The starting design is a nanobody against the UPF0738 protein BpOF4_01860, with each chain numbered sequentially rather than by an antibody scheme.

Target: MKKLNVLEITKNSEGYAAACEHTFTQDEIKGIKAGERMLVDSDGLALIYIIEDDEQFYYVSFGQNTWPMLDEAYKTETPLILEFDSNHTLELVQLHAELDFLLENIEGNSNYGEELETAVCEVFKKTV

Starting nanobody: QVQLVETGGGLVQAGGSLRLSCAASGRTFALYDIAWFRQAPGTEREFVALILPLGNTNYADSVKGRFVISRDNDKNMAYLQMNSLKSEDTAIYYCGASRGYGTGGYFGEGNINYWGQGTQVTVSS

Structure prediction before any mutation:
Amino acid sequence: MKKLNVLEITKNSEGYAAACEHTFTQDEIKGIKAGERMLVDSDGLALIYIIEDDEQFYYVSFGQNTWPMLDEAYKTETPLILEFDSNHTLELVQLHAELDFLLENIEGNSNYGEELETAVCEVFKKTV
Amino acid sequence: QVQLVETGGGLVQAGGSLRLSCAASGRTFALYDIAWFRQAPGTEREFVALILPLGNTNYADSVKGRFVISRDNDKNMAYLQMNSLKSEDTAIYYCGASRGYGTGGYFGEGNINYWGQGTQVTVSS
């Protein structure tokens, strides 16, 4: 199972950009599309966006250090763009809808673990 | 879009072990939460164990330390290893897949999007 860690999210004139580490070739990048699905990594304290090619799924991991900027993109409903390098990017479509679903599911839900729930609620500030 | 088939049920003596398998179809299996539920005659289905796509697990208190849930996303398989079986473990065991769930605070049968047809486990004393 291949995981791509997001190093940082930065804001620019076009929206928000997520820089990640990866080992894809340029030909492999051309075959990657947004999976339009988010998951939870409770042990890693991370939120996952799925990307895929014809062969498999890959996990784009948003660790806690990225959550403040991810929250900004979420609350402003601004596109988030995954940057493989300066010339290859991918819009993470449906991210706002999927993240909204995850945040709603995490609140008050012991299945994701208390540590994850606490950390998510502190940054994303769900109203009680 | 996910079809689930349970196997591995049967008759076993108390104190024994049994391993259930849940075979899934569809390439999206790796994206689903997988749970085992069980139902004894005259009762509602009760939660047994849950495994998330990345391997985090939860168990009902009644089975903690005796049952182990696992998954193999490459083979589209989930498993329930049941050890130290008791007569009260007798039930039909169901595998379920969930894309996630709305508000509710705990995992219940209403969170399951797709169910298998079940496999009978009978524990004799």

All structures and binding effects here are computed, not measured, and may be mistaken.

The nanobody's CDR1 and CDR2 lie across the target's strands, with Arg27 pairing with target Glu52, Leu31 resting on target Ile50 and Phe57, and Leu54 against target Ile48 and Tyr59. CDR3 reaches target Arg37, Asn105, Asn111 and Tyr112. Each mutant is built on and compared with the reference, the best design so far.

## Mutant 1: T103P/Y106G/G110S

Predicted affinity is essentially unchanged. CDR3 positions 103 and 106 only graze the target around Asn105 and Asn111, before and after, while binder position 110 makes no lasting contact. The starting design remains the reference.

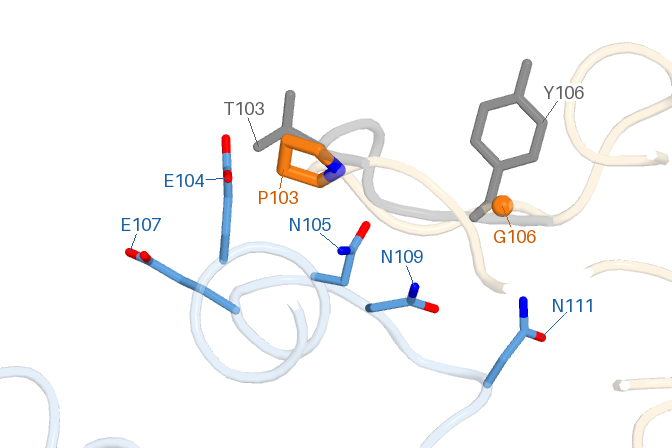
T103P and Y106G near target Asn105, Asn109 and Asn111, with old side chains gray, new ones orange and target residues blue. Throughout, dashed lines are the polar contacts of just the one model drawn; the description keeps to bonds found in a majority of the models.

## Mutant 2: L54F

This mutation is predicted to strengthen binding. In CDR2, Phe54 keeps leucine's contacts with target Met1, Asp41, Ile48 and Tyr59 and adds Leu39, although binder Asn56 stops packing against target Ser42. The larger ring probably covers this mostly hydrophobic patch more fully. L54F enters the reference.

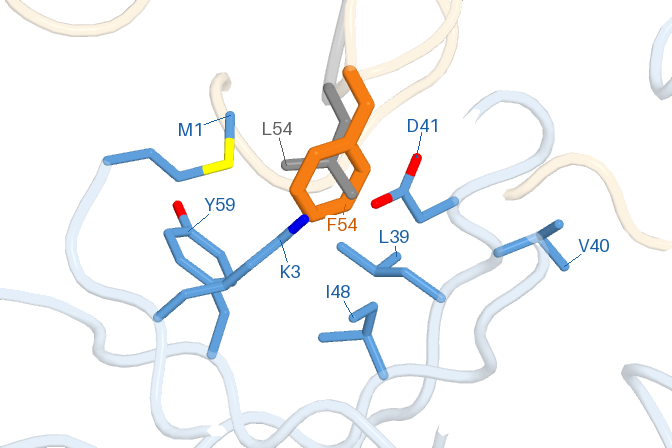
L54F among target Met1, Leu39, Asp41, Ile48 and Tyr59.

## Mutant 3: L31A/Y101N

Predicted affinity decreases sharply, and no reliable pose emerges. Leu31 in CDR1 lies against target Arg37, Ile50 and Phe57, whereas CDR3's Tyr101 only brushes target Asn105 in the reference. Losing leucine's hydrophobic bulk is a plausible cause, though the mutations are not separated.

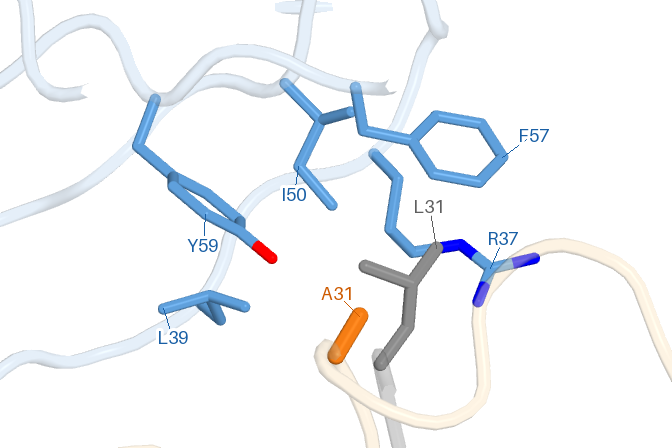
L31A beside target Arg37, Ile50 and Phe57.

## Mutant 4: R27Y/N56S

The result is a large predicted loss. Tyr27 still rests on target Phe57 but lacks arginine's salt bridge to Glu52 and hydrogen bond to the Asp53 backbone. In CDR2, Ser56 keeps the bond to target Asp43 and adds one to Ser42, and binder Asp74 pairs with target Lys2. These additions apparently cannot replace a positive charge beside an acidic loop.

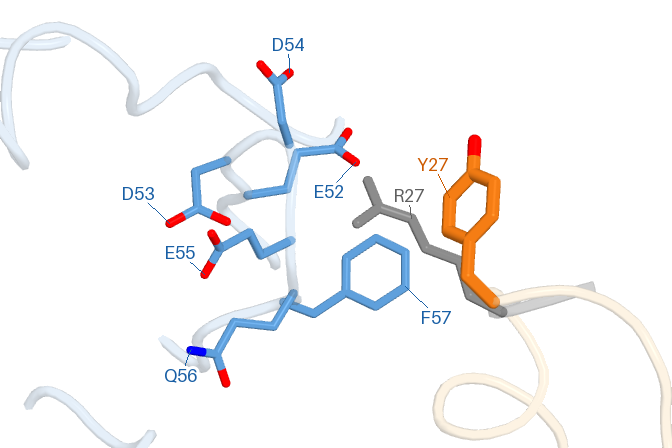
R27Y beside target Glu52, Asp53 and Phe57.

## Mutant 5: G104R/G105L/F107W

This mutant comes out level in the prediction and is not kept. In CDR3, Arg104 and Leu105 only skim the target between Glu104 and Ser110, and Trp107 loses phenylalanine's faint touch on target Asn111. Binder Asn56 also loses its bond to target Asp43. The added bulk finds little to grip.

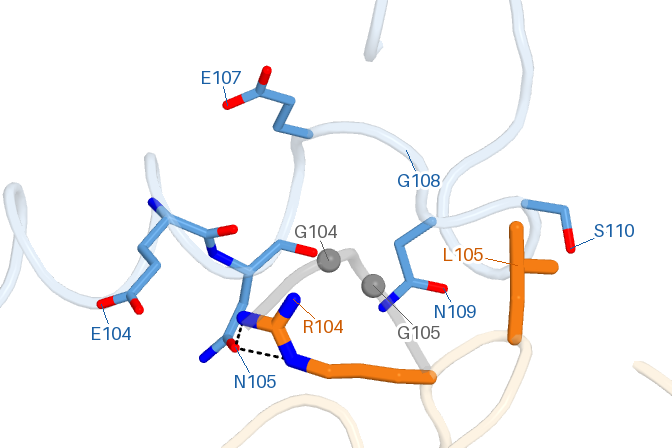
G104R and G105L near target Glu104, Asn109 and Ser110, with the old binder laid onto the new pose.

## Mutant 6: L50F/P53T

The pair is predicted to weaken binding. Both CDR2 positions keep their target partners, Asn111 for Phe50 and Leu39 for Thr53, while binder Asn56 trades its bond to target Asp43 for one to the Asn111 backbone. The contacts offer no clear explanation.

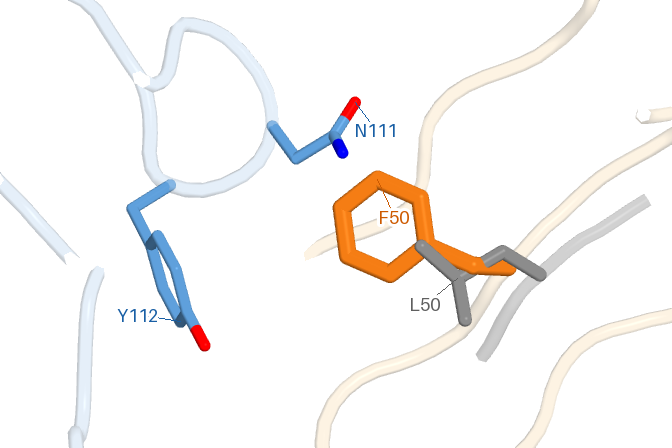
L50F beside target Asn111 and Tyr112.

## Mutant 7: L31I/G102L

These mutations are predicted to be very damaging. Ile31 keeps target Ile50 and Phe57 and reaches Leu39, but loses both the packing and the backbone hydrogen bond with Arg37. In CDR3, Leu102 retains glycine's backbone bond to target Asn105, and Gly105 gains one to target Ser110. Isoleucine's branching near the backbone may fit poorly, though Leu102 could also contribute.

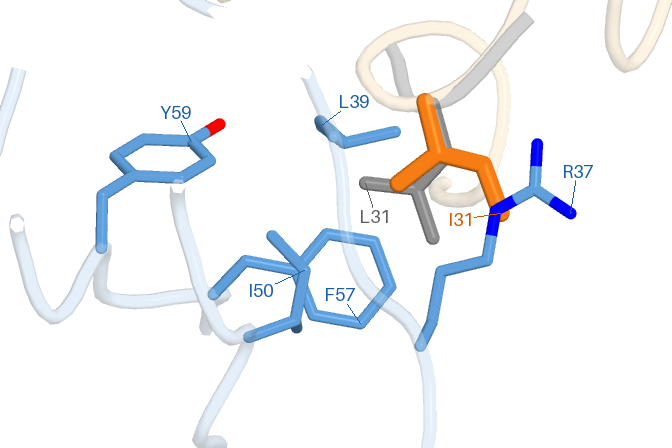
L31I among target Arg37, Leu39, Ile50 and Phe57.

## Mutant 8: R99F/G105P

The mutant falls far behind in the prediction. CDR3's Arg99 packs against target Arg37 despite their like charges and forms a salt bridge with target Glu98, whereas Phe99 makes only a backbone bond to Arg37. Pro105, like glycine, hardly meets the target. Other contacts rearrange, with binder Leu31 no longer packing on target Arg37, so the lost charge pair may be only part of the cause.

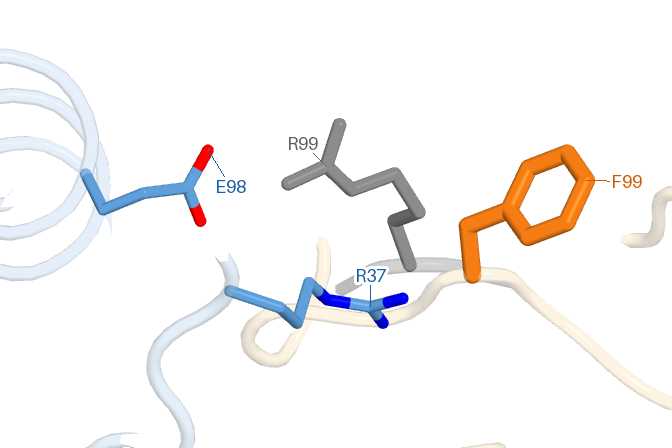
R99F beside target Arg37 and Glu98.

## Mutant 9: R99V/Y101F/F107V

A steep drop in affinity is predicted. Val99 cannot pair with target Glu98, and binder Gly102 loses its backbone bond to target Asn105. The binder's Phe101 gains a backbone bond to target Asn109, while Val107 stays marginal. CDR3 seems less well anchored overall.

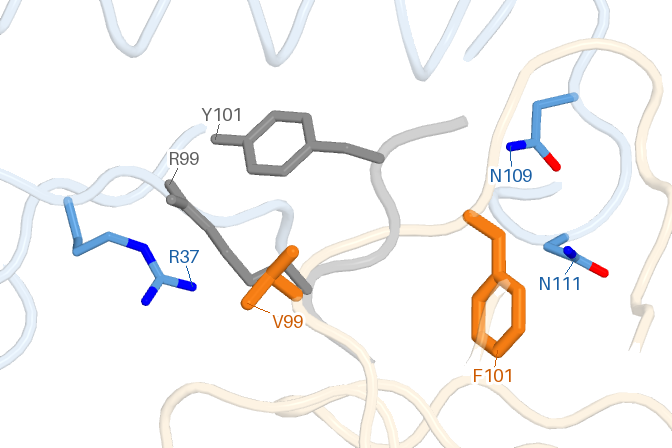
Y101F and R99V with target Arg37, Asn109 and Asn111, the old binder laid onto the new pose.

## Mutant 10: R27S/L52V/R99P

Predicted binding weakens greatly, leaving no trustworthy pose. The mutations remove the arginines that pair with target Glu52 and Glu98 and shorten the CDR2 leucine lying on target Tyr112. With all three loops altered, no single cause can be identified.

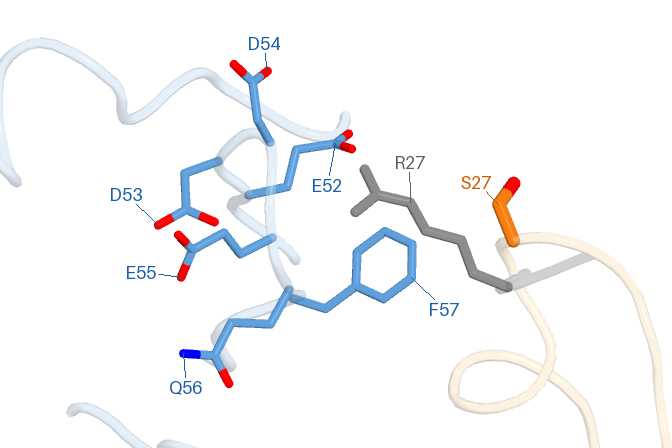
R27S beside target Glu52, Asp53 and Phe57.

## Mutant 11: L52S/Y101S/G104D

Predicted affinity decreases. Ser52 gives up leucine's contact with target Tyr112, and nearby Leu50 leaves target Asn111. Ser101 gains a backbone bond to target Asn109, while Asp104 remains peripheral. Lost CDR2 packing is a likely contributor.

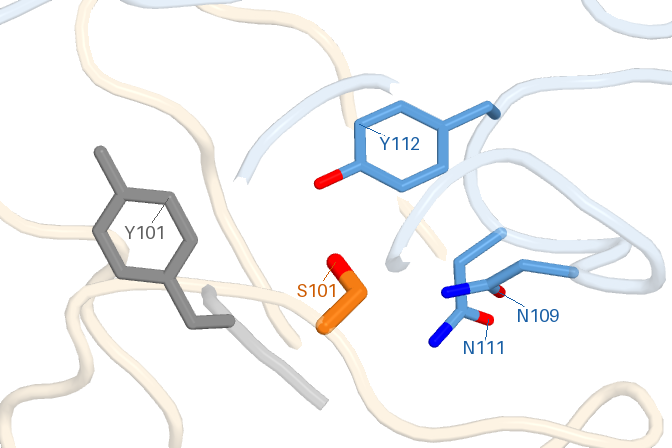
Y101S near target Asn109, Asn111 and Tyr112, with the old binder laid onto the new pose.

## Mutant 12: L52A/F107V

This combination brings a heavy predicted loss. Neither new side chain holds a steady contact, and the nanobody shifts, breaking backbone bonds to target Arg37 and Asn105 and Leu50's packing on target Asn111. As with serine, a small residue at binder position 52 seems unable to brace against target Tyr112.

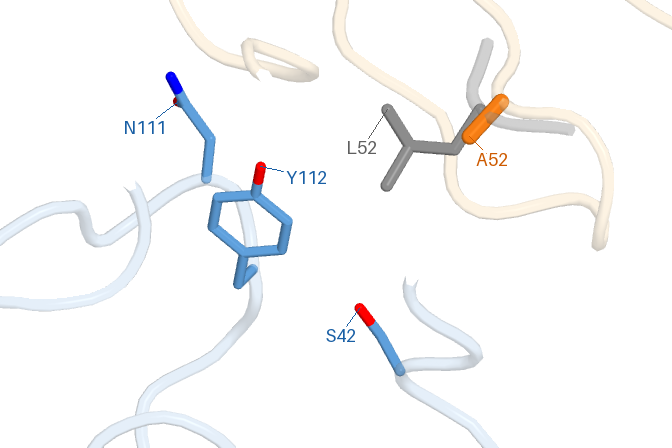
L52A near target Ser42, Asn111 and Tyr112.

## Mutant 13: R99D/Y101S

The prediction puts this mutant far behind, without a dependable pose. Asp99 reverses the charge facing target Glu98, and Ser101 removes an aromatic ring from CDR3. Any attraction to target Arg37 appears insufficient to compensate.

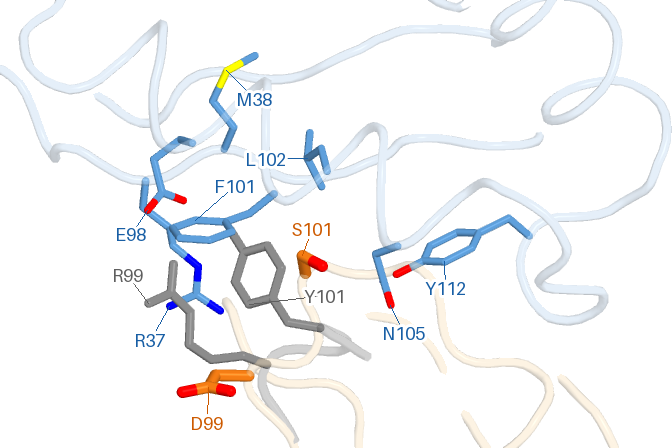
Y101S and R99D near target Arg37, Glu98 and Asn105, with the mutant laid onto the reference pose.

## Mutant 14: N56S/G104P/F107L

Binding is predicted to weaken. Ser56 again bonds to target Ser42 and Asp43, Pro104 loses glycine's slight contact, and Leu107 still grazes target Asn111. Binder Leu31 stops packing on target Arg37, but these small changes do not clearly account for the result.

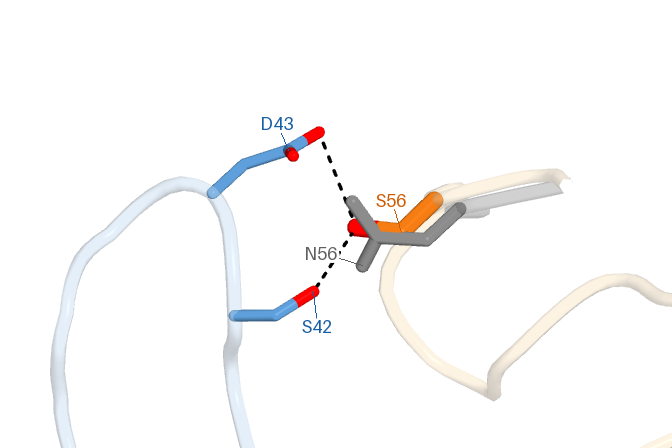
N56S beside target Ser42 and Asp43.

## Mutant 15: F54Q

This single mutation is predicted to be severely damaging, and no convincing pose is found. Polar, flexible glutamine probably cannot replace the ring against target Met1, Leu39, Ile48 and Tyr59. Together with L54F, this points to a need for hydrophobic bulk here.

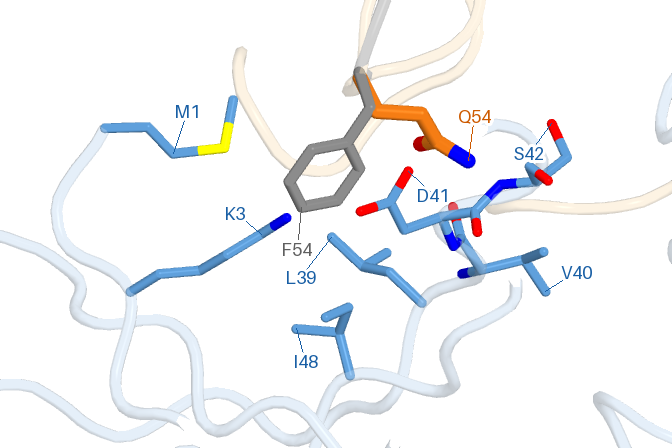
F54Q near target Met1, Leu39 and Ile48, with the mutant laid onto the reference pose.

## Mutant 16: A30P/N56H

Predicted affinity increases. His56 keeps asparagine's hydrogen bond to target Asp43 and adds packing against Ser42, Asp43 and Tyr112, as suits a polar ring. Pro30, like alanine, only brushes target Tyr59, but may stiffen CDR1. Their separate shares are unknown, and both join the reference.

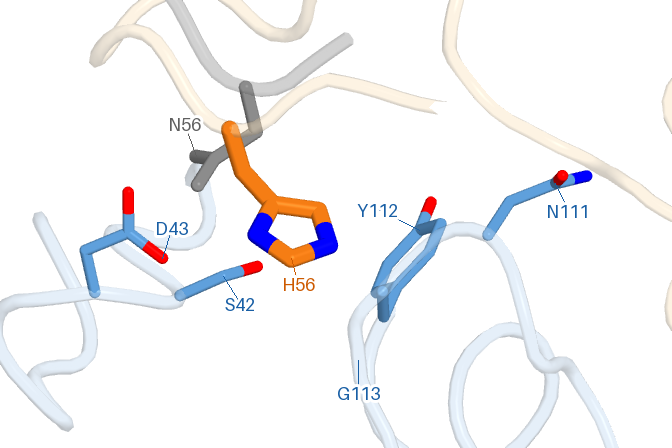
N56H among target Ser42, Asp43 and Tyr112.

## Mutant 17: G102P/T103P/G104K

The predicted gain is large. Three CDR3 positions that had little or no contact now engage the target. Pro102 packs on target Asn111 and Tyr112, and the two prolines together make backbone bonds to Asn105, Asn109 and Asn111. Lys104 bonds to the backbone of target Glu104 and Glu107.

Binder Tyr101 now bonds to target Glu98 and the Met38 backbone, while Arg99 leaves target Arg37 and Glu98, so its salt bridge is dispensable in this arrangement. The prolines may hold the loop in a shape that fits, though T103P brought no predicted gain with its partners in mutant 1. All three mutations are kept.

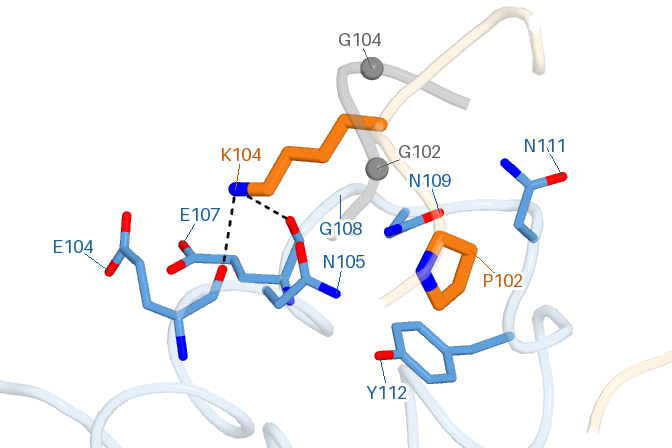
G102P and G104K among target Glu104, Asn105, Glu107, Asn109, Asn111 and Tyr112.

## The resulting design

The best design carries A30P/L54F/N56H/G102P/T103P/G104K and comes out far ahead of the start in the prediction, with a confidently modelled interface.

Final nanobody: QVQLVETGGGLVQAGGSLRLSCAASGRTFPLYDIAWFRQAPGTEREFVALILPFGHTNYADSVKGRFVISRDNDKNMAYLQMNSLKSEDTAIYYCGASRGYPPKGYFGEGNINYWGQGTQVTVSS

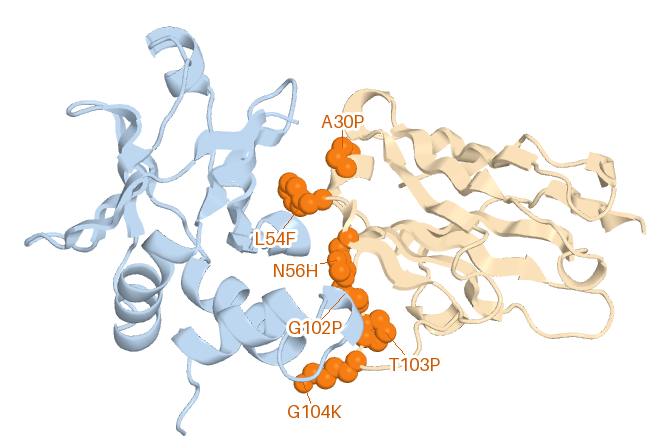
The final complex, with the target pale blue, the binder pale orange and the mutated side chains as orange spheres.

On the target's strands, the predictions most clearly favor a large hydrophobic ring at binder position 54, covering Leu39, Ile48 and Tyr59. Evidence from combined mutations also supports Leu31 against target Ile50 and Phe57, and a positive Arg27 beside target Glu52.

Around target Tyr112, they favor leucine at binder position 52 and a polar ring at 56 that also bonds to target Asp43. The asparagine-rich target stretch from Asn105 to Asn111 suits a CDR3 that presents its backbone for hydrogen bonding, here through Pro102 and Pro103, flanked by Tyr101 and Lys104.

The predictions argue against a polar residue at binder position 54 and, less directly, against shrinking Leu31 or Leu52 or removing the charge at 27. Every mutant replacing Arg99 also falls far behind, though always with other mutations and before CDR3 is reshaped. Extra bulk that only skims the target brings no predicted benefit.